Scientist: The target is small ribosomal subunit protein eS17: MGRVRPSSIKNLVWELVELYADKFTDDFEKNKKVVDEISEVKSKSVRNKIAGYITHIVQIEKRKSQAAE

The starting nanobody, numbered sequentially like the target, is: EVQLVESGGGLVQAGGSLGLSCSASGLVSSILSMGWYRQAPGKQREFVARIFGDIMTVYADTVKGRFTISRDNAKNTVYLQMNSLKPEDTAVYYCSSRDTRGIHYWGQGTLVTVSS

Computed backbone of the complex, before any changes:
């Protein structure tokens, strides 16, 4: 059964961030465009979930980096 | 464990097309994504394309619009259709898979030579 689960989207997003770390920002609208540029996704709903999760990860990383200063 | 076998490499003229395939066997239910990397002589291995189940495909900028990755769910096989080939596409192409723990598995590679 090759169905994708919600946790599979988390793993997918981490792979994308590894491949394209220098392209993603904390801006959701920009990240939507980057996902559209680098990929072909099944639907806009899935694209938006991916871009949203990427934005969340970048925001968390920024807070951690600022706190470590 | 996962075993990967590539096929379809060969010699092709610039502007031509070539299709690669990669068959996965072993613990295939643990595979999250499959994809292709390539390594030209004297260079580091570089990303080409990756497919994440039925959700998404991703391409390196250098191949976008020319290469297409796809899969056959029933056979655990991934394909790379390469069109408008250029001499700089000459490389050994490696199939790759990644499992739920983040471990990469690699095939032995298949040589693609594009002559001008």

Colleague: All structures and outcomes here come from computational predictions, not measurements.

Scientist: For the first trial, would you keep the nanobody mutations T57S and T100R or drop them?

Colleague: Keep them; predicted binding improves. In CDR2, Ser57 retains threonine's backbone hydrogen bond to target Glu40, while CDR3's Arg100 just grazes target Asn11. Binder Val58, Tyr59 and Lys64 gain contacts with target Ser39, Glu40 and Ile38, respectively. Neither mutation can take sole credit, and both enter the template, our best design so far.

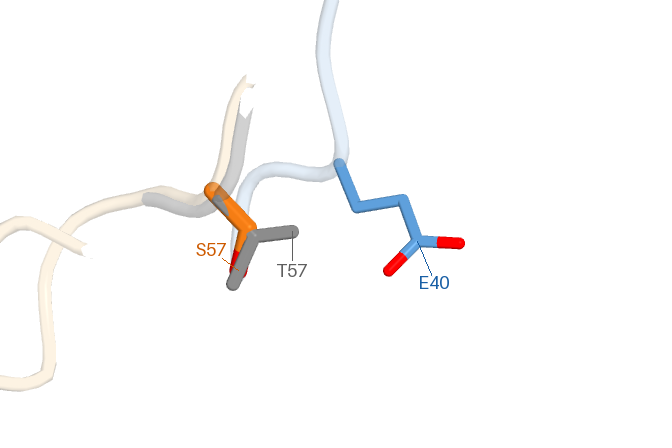
T57S beside target Glu40, with the old side chain gray, the new one orange and target residues blue. Throughout, dashed lines are the polar contacts of just the one model drawn; the text counts only contacts that most of the models share.

Scientist: Is the F52L, R98N variant worse at binding than the template?

Colleague: Yes, it's predicted to be worse. Leu52 touches target Leu12, Glu15 and Leu16, as phenylalanine does. Neutral Asn98 hydrogen-bonds to target Glu15 but gives up arginine's salt bridge to Glu18, a plausible cause.

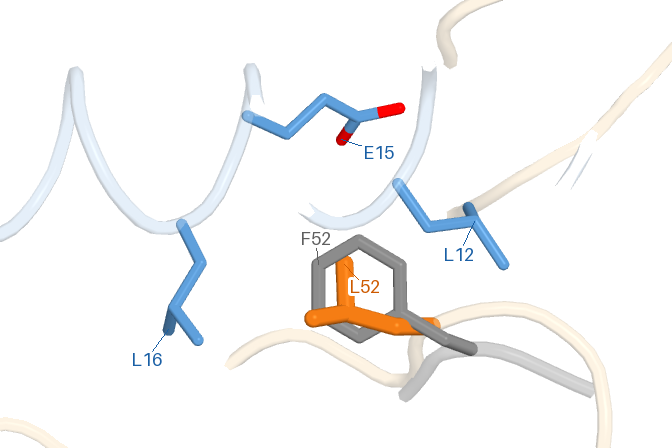
F52L with target Leu12, Glu15 and Leu16.

Scientist: Suppose someone swaps in R50H and S57Y. Is that an upgrade?

Colleague: No, a large predicted downgrade, with no reliable pose to inspect. The template's Arg50 forms a salt bridge with target Glu15, which a shorter, mostly neutral histidine probably can't replace. Tyr57 also adds bulk beside the backbone pairing.

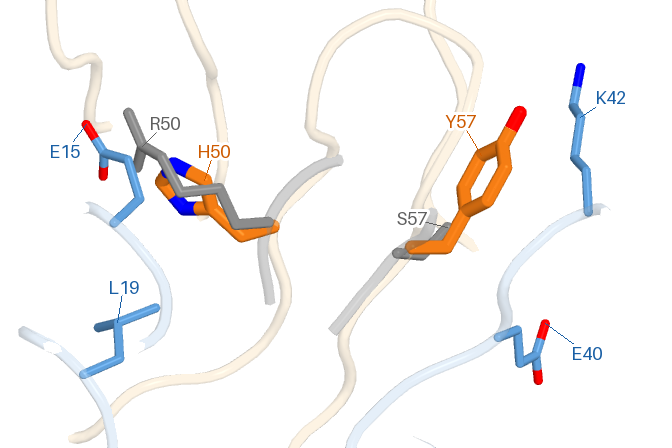
R50H and S57Y with target Glu15 and Glu40.

Scientist: Do M56L and V58A cost us anything?

Colleague: No cost; modelled binding holds, and the template stays. Like methionine, Leu56 rests against target Leu12, Leu16 and Val41. Ala58 keeps target Tyr20 but loses Leu16, Ile38 and Ser39, suggesting that a smaller side chain is tolerable here.

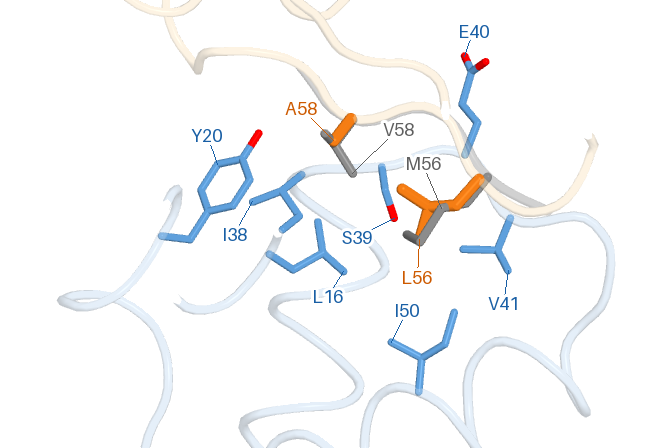
M56L and V58A with target Leu16, Tyr20 and Val41.

Scientist: Is the I55W, V58S, Y59D variant an improvement?

Colleague: No, a big predicted step backward, and its placement is uncertain. In the template, Ile55 touches target Leu12, Val58 covers Leu16 and Tyr20, and Tyr59 lies against Glu40. Serine may be too polar for that patch, and aspartate could repel the glutamate.

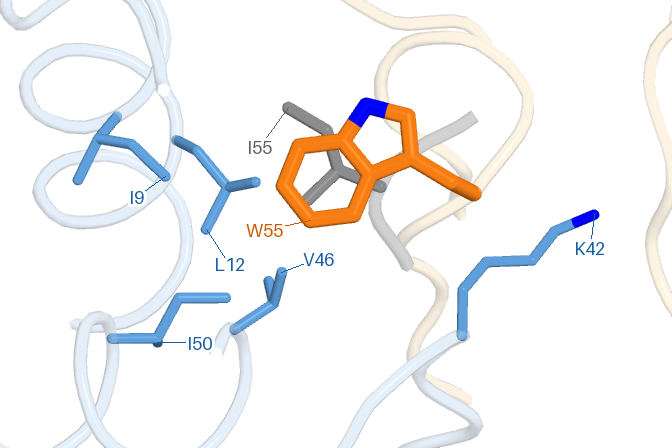
I55W laid onto the template's pose, near target Leu12 and Lys42.

Scientist: In the model, do S33R and M56L tighten or loosen the complex?

Colleague: They loosen it greatly, leaving no trustworthy pose. M56L was tolerated earlier, so suspicion falls on CDR1's Arg33. Serine there hydrogen-bonds to target Glu15, and arginine may be too long despite its complementary charge.

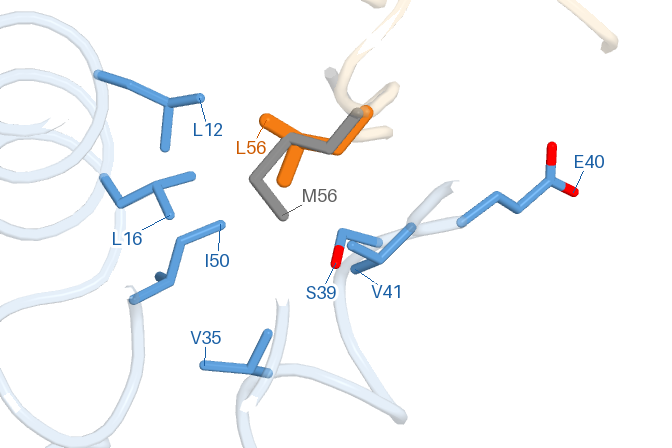
M56L with target Leu12, Leu16 and Val41.

Scientist: Would you keep or drop V58L with R98S?

Colleague: Drop them; predicted binding suffers badly. Leu58 loses valine's contact with target Tyr20, and Ser98 trades the salt bridge with target Glu18 for a hydrogen bond to Glu15. Binder Phe52 also leaves target Leu16, perhaps displaced by the larger leucine.

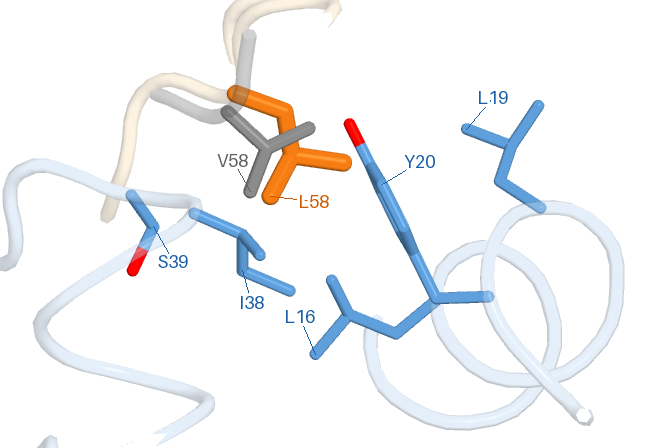
V58L with target Leu16, Tyr20 and Ile38.

Scientist: Is the L32N, M56W, V58F variant worse than the template?

Colleague: Yes, far worse in the prediction, with no dependable pose. It replaces Leu32, which rests on target Asn11, and puts large rings where Met56 and Val58 meet target Leu16. Crowding is a reasonable guess.

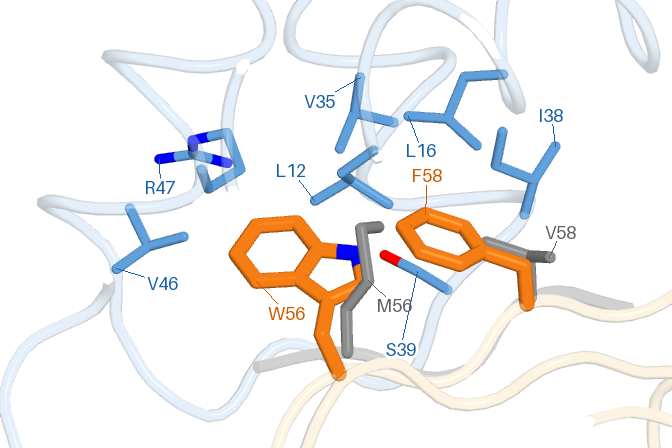
M56W and V58F with target Leu12, Leu16 and Ile38.

Scientist: Would swapping in I55F and M56I be an upgrade?

Colleague: No, a steep modelled downgrade. Phe55 loses isoleucine's contact with target Leu12 and only skims Glu40, Val41 and Lys42. Ile56 keeps target Leu12, Val41 and Ile50 but misses Leu16. Both remain hydrophobic, so shape seems to matter.

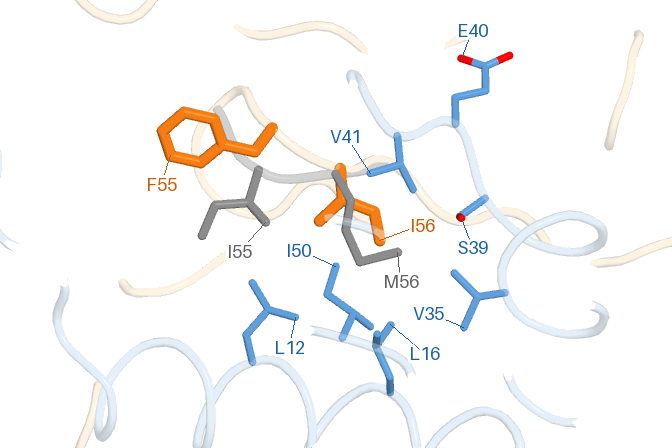
I55F and M56I with target Leu12, Leu16 and Val41.

Scientist: Do F52Q, M56V and R98Q cost us any binding?

Colleague: Yes, much predicted binding is lost, and no convincing pose emerges. Glutamines replace both the ring covering target Leu12 and Leu16 and the charge pairing with Glu18, while Val56 shortens a hydrophobic side chain. Any of these could contribute.

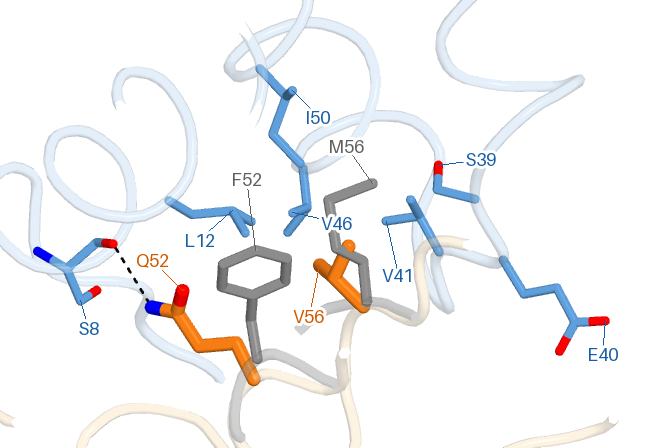
F52Q and M56V with target Leu12, Val41 and Ile50.

Scientist: Is the L32Y, S33H, F52Y variant an improvement?

Colleague: No, it's a major predicted setback. Tyr32 adds a hydrogen bond to target Leu12's backbone, and His33 and Tyr52 both hydrogen-bond to target Glu15. However, Tyr52 loses target Leu16, and binder Val58 loses target Ile38 and Ser39. The polar gains may not repay the lost packing.

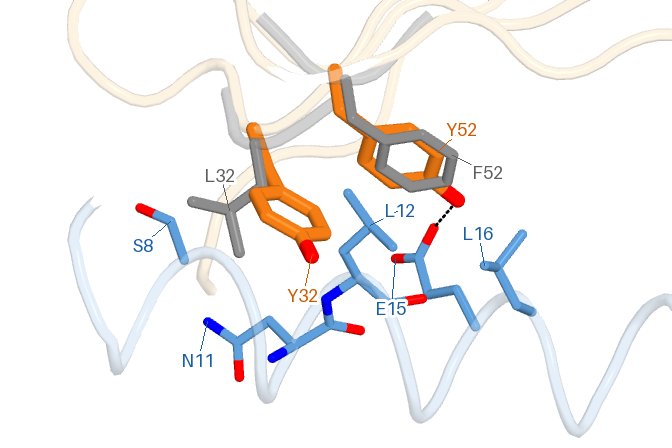
L32Y and F52Y with target Asn11, Leu12, Glu15 and Leu16.

Scientist: Do L32F, M56A and D99T tighten or loosen the modelled complex?

Colleague: They tighten it, and all join the template. Where leucine touches only target Asn11, Phe32 spreads across Ser8, Asn11 and Leu12 on the helix. Ala56 keeps only target Val41, Thr99 makes no lasting contact, and binder Arg100 gains a hydrogen bond to target Ser8. The ring's wider coverage may help, though it isn't tested alone.

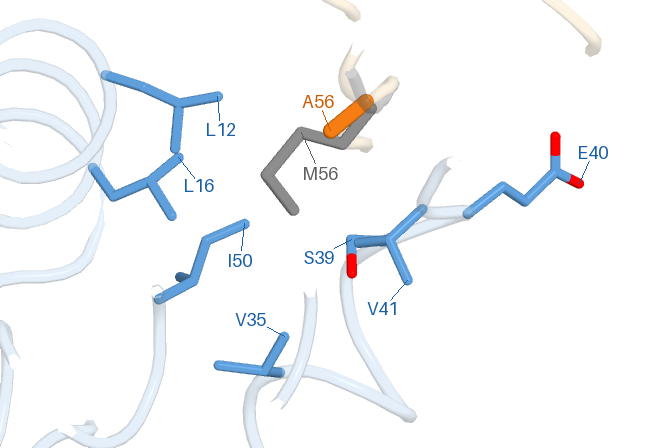
M56A with target Leu12, Leu16 and Val41.

Scientist: Keep or drop V58I, R98S and R100N?

Colleague: Drop them; predicted binding falls sharply. Ile58 loses target Ser39, and Ser98 forfeits the salt bridge to target Glu18. Asn100 hydrogen-bonds to target Asn11 instead of Ser8. As with leucine at 58, binder Phe52 slips off target Leu16.

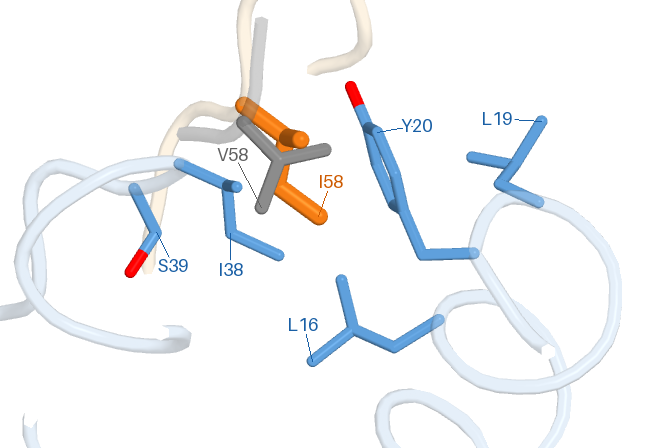
V58I with target Leu16, Tyr20 and Ser39.

Scientist: Is S33D with R50H worse than the template?

Colleague: Yes, predicted to be much worse. Asp33 replaces a hydrogen bond to target Glu15 with a nearby negative charge, and His50 hardly reaches that glutamate, losing the salt bridge. Glu15 probably faces repulsion just as its partner disappears.

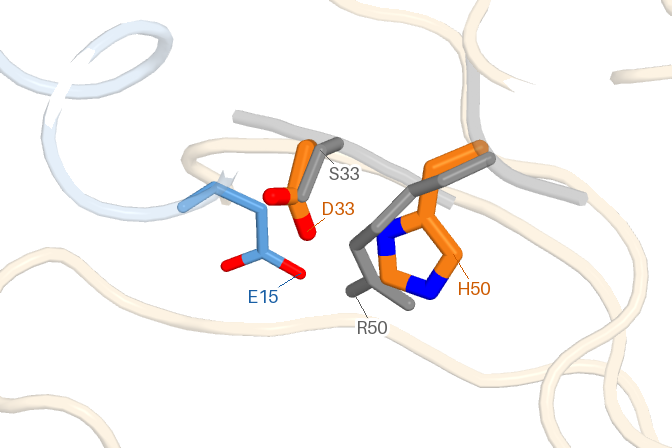
S33D and R50H with target Glu15.

Scientist: Suppose we swap in F32S, D54G and Y59W. An upgrade?

Colleague: No, a large computed downgrade. Ser32 only brushes target Asn11, abandoning the ring's coverage of the helix, which may be the main loss. Gly54, like aspartate, makes little contact, and Trp59 preserves the backbone hydrogen bonds to target Tyr20 and Ile38.

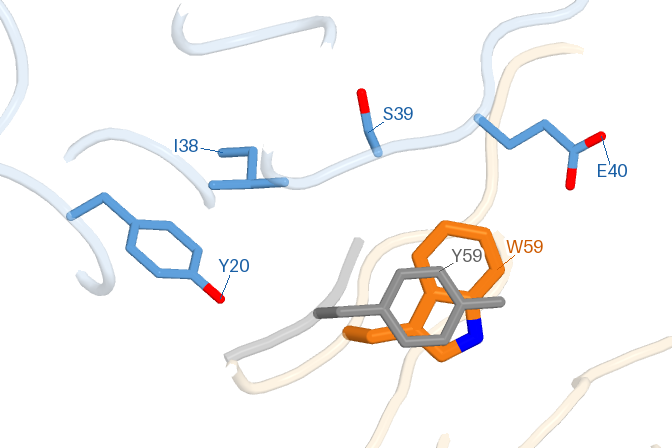
Y59W with target Tyr20, Ile38 and Glu40.

Scientist: Do V58L and R100H cost us anything?

Colleague: Yes, a great deal of predicted binding. Leu58 again misses target Tyr20, and binder Phe52 again loses target Leu16. His100 drops the hydrogen bond to target Ser8. Arg98 is unchanged this time, which strengthens the suspicion that enlarging Val58 is harmful.

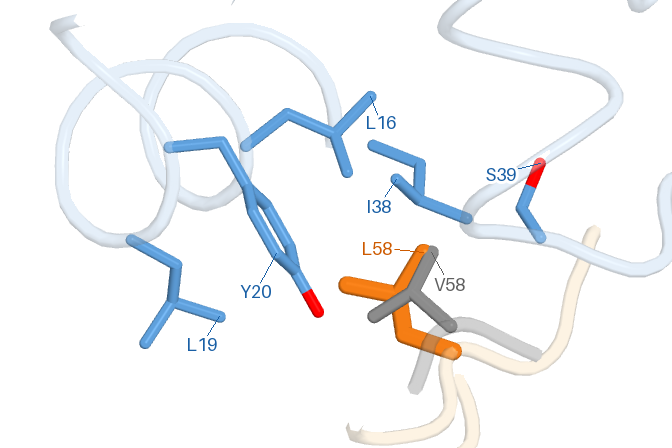
V58L with target Leu16, Tyr20 and Ser39.

Scientist: Is the D54N, Y59F variant an improvement?

Colleague: No, it's predicted to be on par, so the template stays. Asn54, like aspartate, scarcely meets the target. Phe59 keeps the backbone hydrogen bonds to target Tyr20 and Ile38 and still lies against Glu40, so tyrosine's hydroxyl looks dispensable.

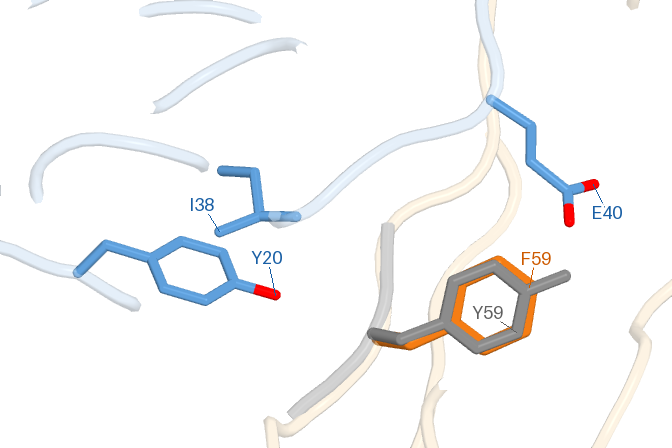
Y59F with target Tyr20, Ile38 and Glu40.

Scientist: Do F32Q, A56M and R101S tighten or loosen the modelled complex?

Colleague: They loosen it. Gln32 hydrogen-bonds to target Asn11 and Glu15 but leaves Ser8 and Leu12. Met56 regains target Leu12, Leu16 and Ile50, while position 101 stays out of steady contact. Binder Ile55 and Arg100 lose hydrogen bonds to target Lys42 and Ser8. Refilling position 56 apparently can't offset these losses.

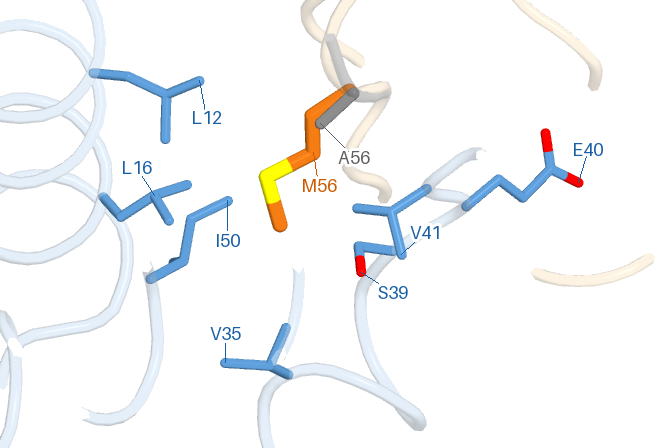
A56M with target Leu12, Leu16, Val41 and Ile50.

Scientist: Which design is best overall?

Colleague: The one carrying L32F, M56A, T57S, D99T and T100R. It is predicted to bind far better than the start, with moderate confidence in its interface: EVQLVESGGGLVQAGGSLGLSCSASGLVSSIFSMGWYRQAPGKQREFVARIFGDIASVYADTVKGRFTISRDNAKNTVYLQMNSLKPEDTAVYYCSSRTRRGIHYWGQGTLVTVSS

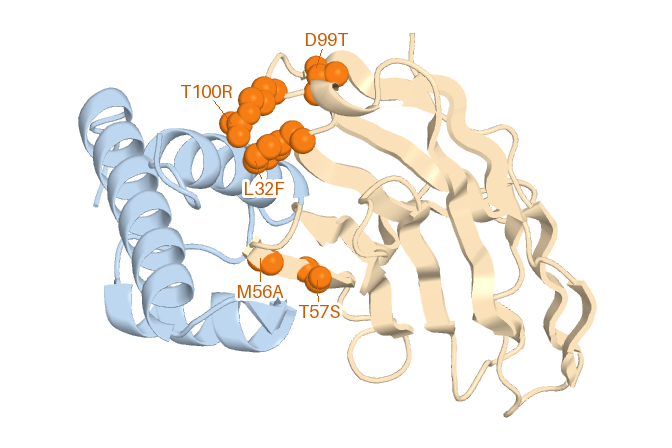
The final complex, target pale blue and binder pale orange, with side chains that differ from the start as orange spheres.

Scientist: So what does this target want from a binder?

Colleague: The predictions favor hydrophobic coverage of its helix: binder Phe32 over target Ser8, Asn11 and Leu12, Ile55 on Leu12, Phe52 across Leu12 and Leu16, and compact Val58 against Leu16 and Tyr20. They also favor binder Arg50 and Arg98 opposite target Glu15 and Glu18, with small, neutral Ser33 hydrogen-bonding to Glu15.

Binder residues 55, 57 and 59 pair through their backbones with target Lys42, Glu40 and Ile38. Position 59 accepts tyrosine or phenylalanine, and 56 accepts methionine, leucine or alanine. At the edges, binder Phe47 covers target Leu19, Asp61 pairs with target Lys23, and Arg100 reaches target Ser8 despite the like charge of Arg5.

The predictions argue against enlarging 33, 55 or 58, putting polar residues at 32 or 52, removing the arginines at 50 or 98, or placing an acid beside target Glu15. Because the mutations come in groups, each preference remains an inference.